# Nanobody edits against an HTH merR-type domain-containing protein

Target, an HTH merR-type domain-containing protein: MRIGEVSRRSGVSARSLRYYEQLGLISSERESNGYRRYDDVAVERAIVIQLLFGMDFPREIVTSVLACTGDAPAEAHDALAEQLTRVREDLSARIATLTATRRSIDEFLAERAA

Starting nanobody, numbered sequentially along the chain: EVQLVESGGGLVQAGESLRLSCAASGSISYYLLTGWYRQPPGKQREGVAAIFLGINTRYAESVKGRFAISKANAKNTVYLQMNSLRPEDTAVYYCKVWTGSASYWGQGTQVTVSS

All structures and binding outcomes here are predicted by computation, and none is measured.

1. L32→I in CDR1, R58→V in CDR2 and S101→Q in CDR3 together rank worse than the starting nanobody, which remains the parent, the best design so far. In the parent, L32 rests against target V65, S101 grazes target T69, and R58 hydrogen-bonds to the backbone of target S10 while lying against I47. Valine is too short and nonpolar to replace that arginine. However, the edited nanobody cannot be placed reliably on the target, and no single edit can be blamed.

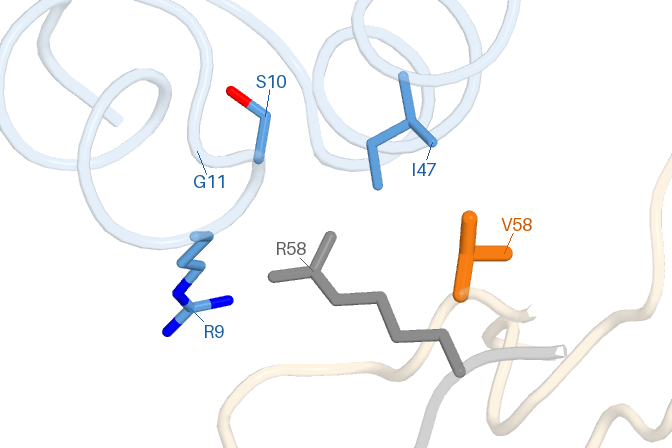
R58→V near target S10 and I47, with the old side chain gray, the new one orange and target residues blue. Throughout, dashed lines are the polar contacts of just the one model drawn; the discussion ignores those that don't recur across predictions.

2. With F52→E, K96→N and S103→L, predicted binding is weaker. The parent's F52, in CDR2, covers E44, I47 and L51 on a target helix. In CDR3, K96 forms a salt bridge with target E44, while S103 has no lasting contact. No dependable pose emerges, but a plausible cost is that the edits bring a negative charge to a largely hydrophobic patch beside target E44 while removing that glutamate's positive partner.

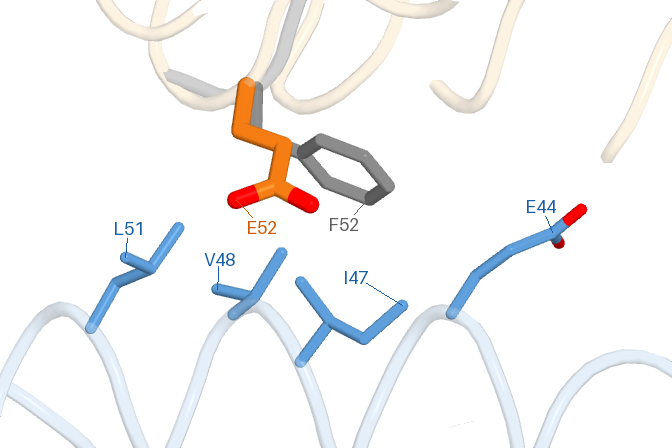
F52→E overlaid on the parent's pose, with target E44, I47, V48 and L51.

3. R58→N alone makes the modelled interaction weaker. The binding geometry becomes uncertain, so the explanation rests on the parent. Asparagine can donate hydrogen bonds, but it probably lacks the length to lie along target I47 and reach the S10 backbone as arginine does.

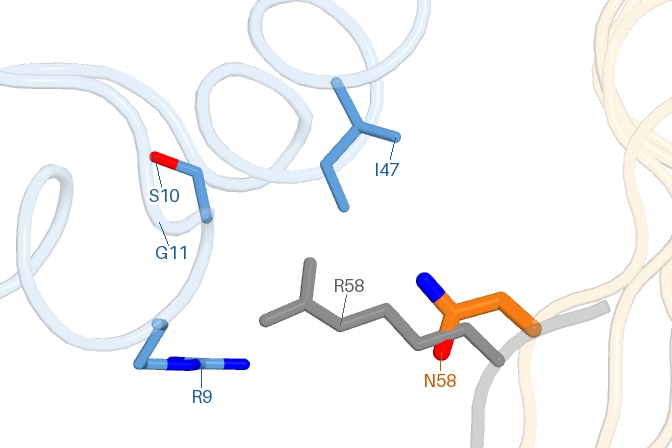
R58→N near target R9, S10, G11 and I47.

4. Y31→S leaves predicted binding about the same and is not kept. Neither tyrosine nor serine at this CDR1 position holds a steady contact with the target, which likely explains why removing a large ring matters so little.

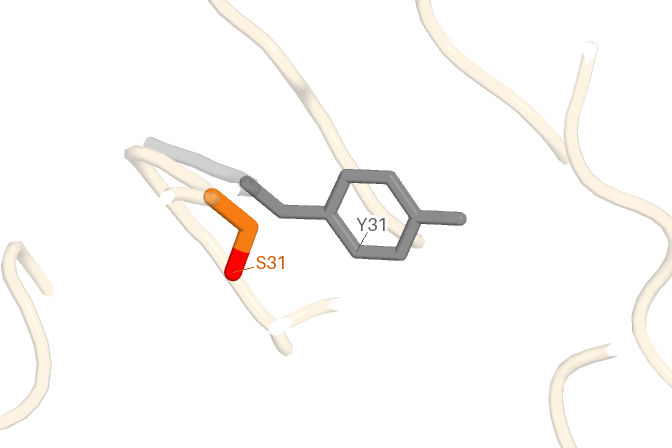
Y31→S, with no target residue close enough to draw.

5. The design with S101→N ranks about level with the parent. Where serine only brushes target T69, asparagine hydrogen-bonds to it and settles against it, and nearby binder T99 also gains contact with T69. The added contacts bring no clear benefit, and the parent stays.

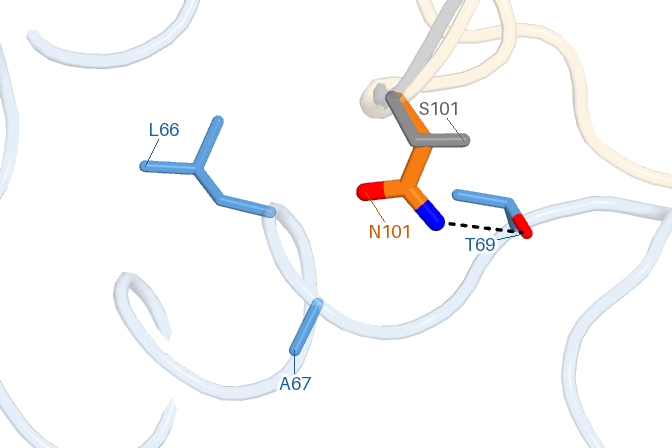
S101→N beside target L66, A67 and T69.

6. Combining Y30→L, R58→Q and W98→M gives weaker predicted binding. In the parent, Y30 has no stable target partner, whereas W98 in CDR3 spreads across target V41, E44, R45 and V48. Methionine lacks that broad, rigid face, and glutamine lacks the reach and charge of R58. Either loss could matter, though the design has no trustworthy pose in which to check.

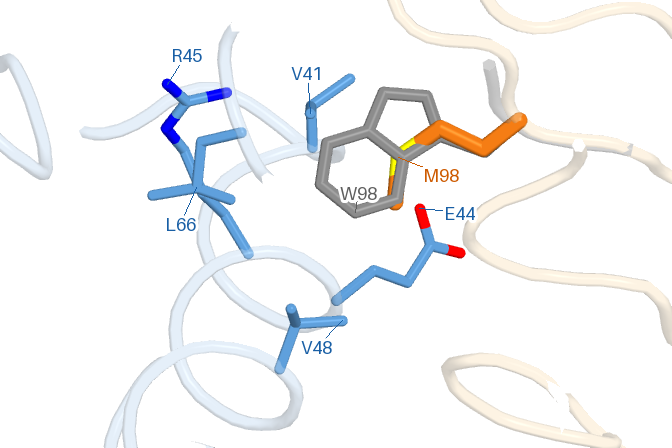
W98→M overlaid on the parent's pose, with target V41, E44, R45 and V48.

7. K96→N by itself ranks worse. Short, neutral asparagine cannot reproduce the lysine's salt bridge with target E44, and the nanobody no longer takes up a well-defined position. Since this is the only edit, it suggests that the charge pair helps hold this parent in place.

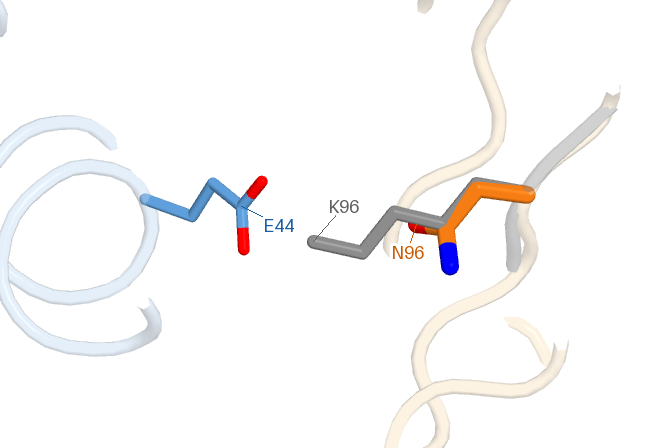
K96→N overlaid on the parent's pose, with target E44.

8. After L33→H, the modelled interaction is essentially unchanged. Histidine at this CDR1 position leans on target E44 much as leucine does. Its polar ring adds no hydrogen bond, so it appears to be an even exchange, and the edit is dropped.

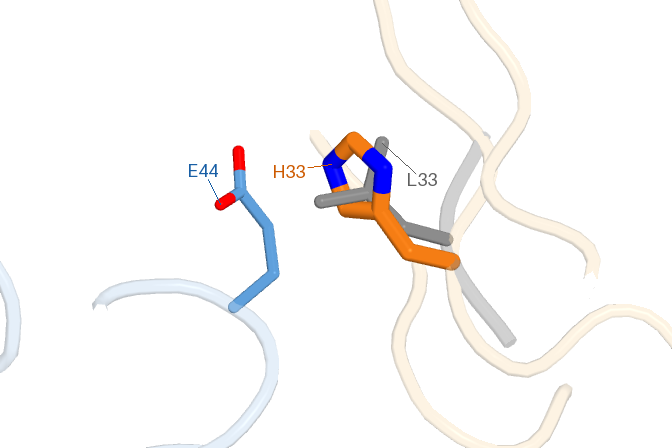
L33→H beside target E44.

9. I55→F makes predicted binding stronger, and this design becomes the parent. Both side chains at this CDR2 position contact target M55, so the gain involves no new partner. Aromatic rings often sit favorably against methionine's polarizable sulfur, and the broader phenylalanine may cover it better than branched isoleucine does.

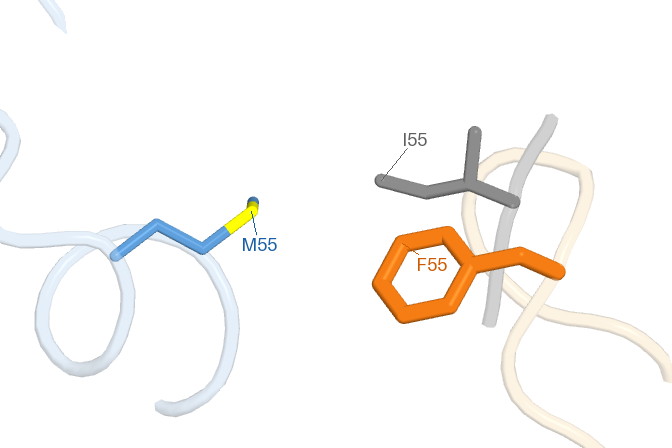
I55→F beside target M55.

10. On the parent carrying F55, W98→I ranks far worse. Here the tryptophan lies against target E44 and R45, whose side chains offer nonpolar stems beneath their charged tips. With isoleucine, no reliable placement is found. The smaller side chain probably leaves too little CDR3 surface against the helix in this sequence context.

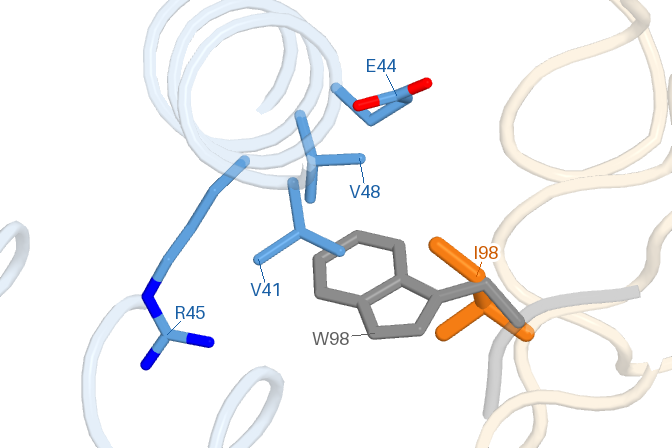
W98→I overlaid on the parent's pose, with target V41, E44, R45 and V48.

11. The CDR2 edits F52→Y, N56→L and R58→S together weaken the modelled interaction. Y52 keeps target I47, V48 and L51 but leaves E44, position 56 moves from target L51 to M55, and S58 loses the arginine's hold on target S10 and I47. The nanobody shifts: Y30 reaches target H77, L53 trades target L51 for V65, and T99 forms a hydrogen bond with target G70, backbone to backbone. Meanwhile, L33 and framework residue Y37 both let go of target E44. The new contacts apparently fail to make up for those lost around target E44 and S10.

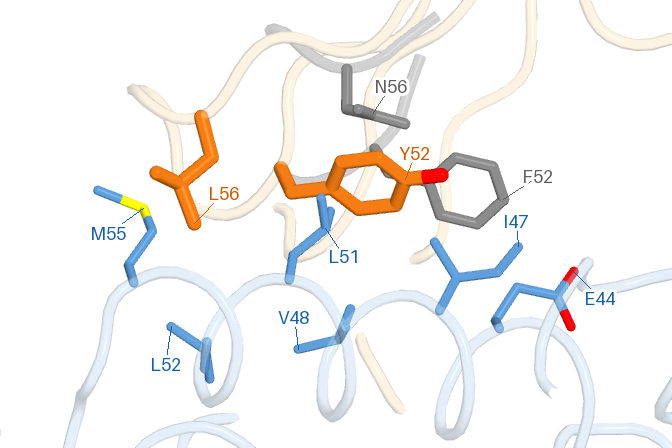
F52→Y and N56→L with target E44, I47, V48, L51 and M55.

12. With N56→V, R58→V and G100→F, predicted binding is much weaker. The parent's N56 touches target L51, R58 bonds to the target backbone, and G100 sits just within reach of target R45, L66 and T69. The design yields no credible pose. Beyond the loss of arginine, a ring in place of glycine may crowd the target or restrict the CDR3 backbone, but these effects cannot be separated.

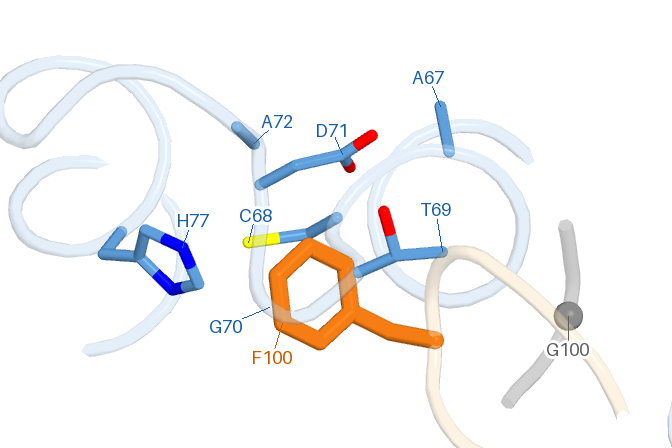
G100→F overlaid on the parent's pose, with target A67 through A72 and H77.

13. A design carrying F52→L, N56→Y and G100→Y ranks worse. It binds in a different orientation: L52 meets target F57 and V65, Y56 also meets target F57, and Y100 lies against target C68. Positions 52 and 56 have thus left the target helix running from E44 to L51. The new hydrophobic contacts seem a poorer substitute for that arrangement.

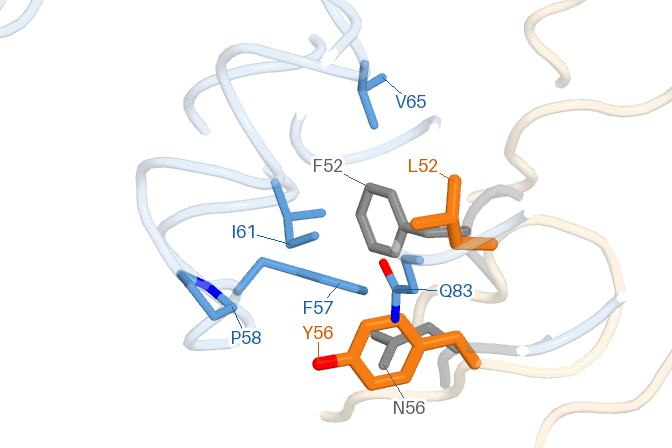
F52→L and N56→Y near target F57 and V65, with the parent overlaid on the new pose.

14. With L33→S, the modelled interaction gets stronger, and S33 joins F55 in the parent. Leucine only rests against target E44, whereas the serine hydroxyl hydrogen-bonds to it. A small donor plausibly suits the carboxylate better than leucine or the bulkier histidine, neither of which makes that bond. Binder Y37 loses its own hydrogen bond to target E44, however, so the contacts only partly explain the gain.

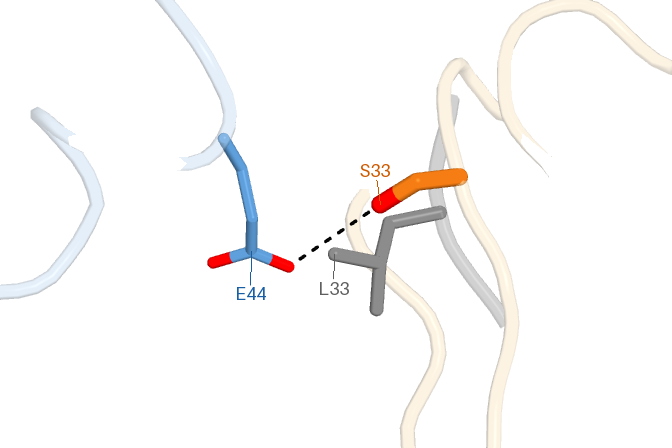
L33→S beside target E44.

15. T99→S has no appreciable effect on predicted binding and is not carried forward. Both side chains only skim target T69 and G70, suggesting that threonine's methyl group contributes little. Elsewhere in CDR3, Y104 gains a hydrogen bond to target D71 while S101 loses contact with target T69, changes that may offset each other.

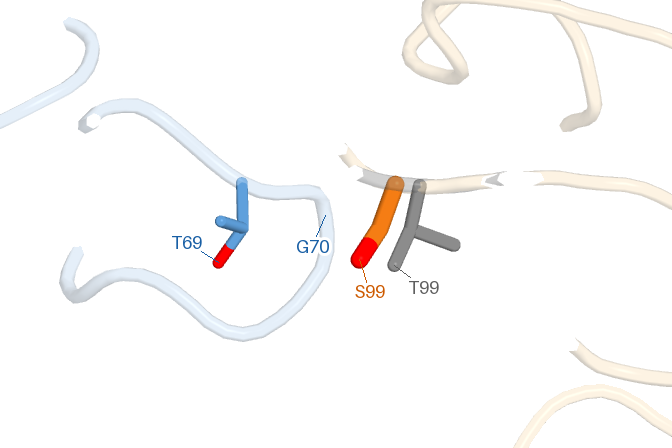
T99→S beside target T69 and G70.

16. S101→N, now on the parent with S33 and F55, again ranks about the same. Serine sits against target T69 here, while asparagine makes only glancing contact with target T69 and D71. The hydrogen bond of design 5 does not recur, so this side chain's partners seem to depend on its surroundings. The parent is unchanged.

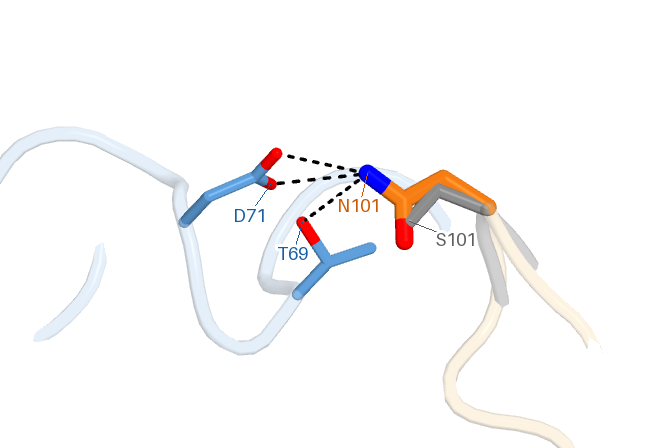
S101→N beside target T69 and D71.

17. Applied to this same parent, W98→I makes predicted binding weaker. Isoleucine retains the tryptophan's contacts with target V41 and E44 but does not reach R45. The hydrogen bond to target E44 passes from S33 back to Y37, T99 replaces S101 against target T69, and L32 picks up target L66. The penalty is milder than in design 10, and lost coverage of target R45 is a possible cause.

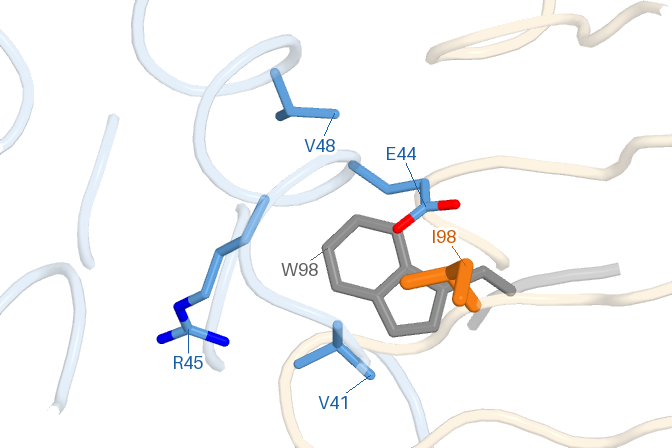
W98→I with target V41, E44, R45 and V48.

18. Made together, W98→I, T99→S and S101→N rank better, and all three pass into the parent. I98 again contacts target V41 and E44 without R45, and S99 stays at the fringe of target T69 and G70. This time N101 hydrogen-bonds to target R45, and L32 closes against target E44, R45 and T69. These gains come with the loss of the S33 hydrogen bond to target E44 and of the L53 contact with target L51. None of the edits helps alone on the same parent, so the benefit belongs to the combination. One reading is that the smaller residue 98 makes room for L32, while N101 takes over the engagement of target R45.

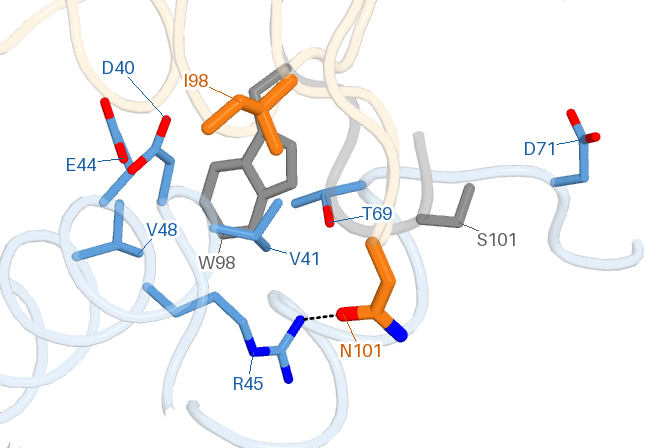
W98→I and S101→N with target V41, E44, R45 and T69.

19. F52→Y leaves the modelled interaction about as strong as before, so the parent keeps phenylalanine. Tyrosine preserves the ring's contacts with target E44, I47 and V48 and adds a hydrogen bond to E44. At the same time, binder K96 loses its salt bridge to that glutamate, suggesting that one polar partner simply displaces another.

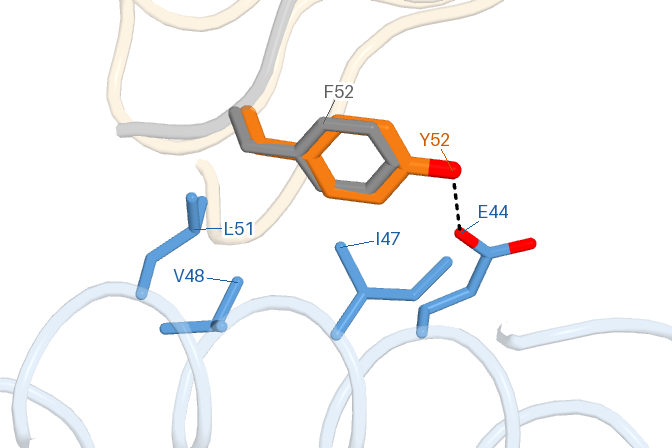
F52→Y with target E44, I47, V48 and L51.

The best overall is design 18, which carries L33→S, I55→F, W98→I, T99→S and S101→N. It ranks far better than the starting nanobody, and its interface is predicted with moderate confidence.

Final sequence: EVQLVESGGGLVQAGESLRLSCAASGSISYYLSTGWYRQPPGKQREGVAAIFLGFNTRYAESVKGRFAISKANAKNTVYLQMNSLRPEDTAVYYCKVISGNASYWGQGTQVTVSS

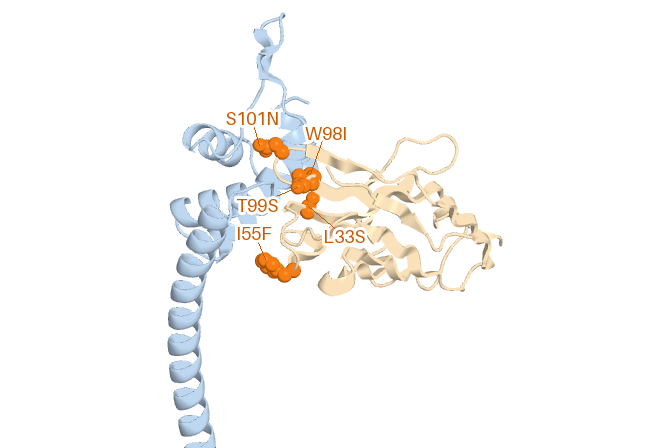
The final complex, with the target pale blue, the nanobody pale orange and side chains that differ from the start as orange spheres.

The predictions favor a binder that covers the target's helical surface from V41 to M55, with hydrophobic CDR2 side chains on its nonpolar stretch. In the final model, F52 lies over target E44, I47 and V48, L53 meets target V48, L52 and V65, and F55 covers target L51 and M55. Phenylalanine is preferred to isoleucine at binder position 55, while phenylalanine and tyrosine serve about equally at 52. A long arginine at binder position 58 reaches the target S10 backbone, and every design that replaces it ranks worse.

Around target E44, the predictions favor a positive K96 and a small, polar S33, with Y37 supplying the hydrogen bond in the final model. Target R45 also appears to need a partner, either tryptophan at binder position 98 or the combination of I98, S99 and N101, in which N101 bonds to it and L32 lies alongside. Binder G100 adds a backbone hydrogen bond to target T69.

The predictions argue against shortening binder R58, neutralizing K96 or shrinking W98 on its own. An acid at binder position 52 and a bulky ring at 100 also look unfavorable, although both appear only alongside other edits. An extra hydrogen bond does not by itself strengthen predicted binding, particularly at target E44, where a new partner can come at the expense of an existing one.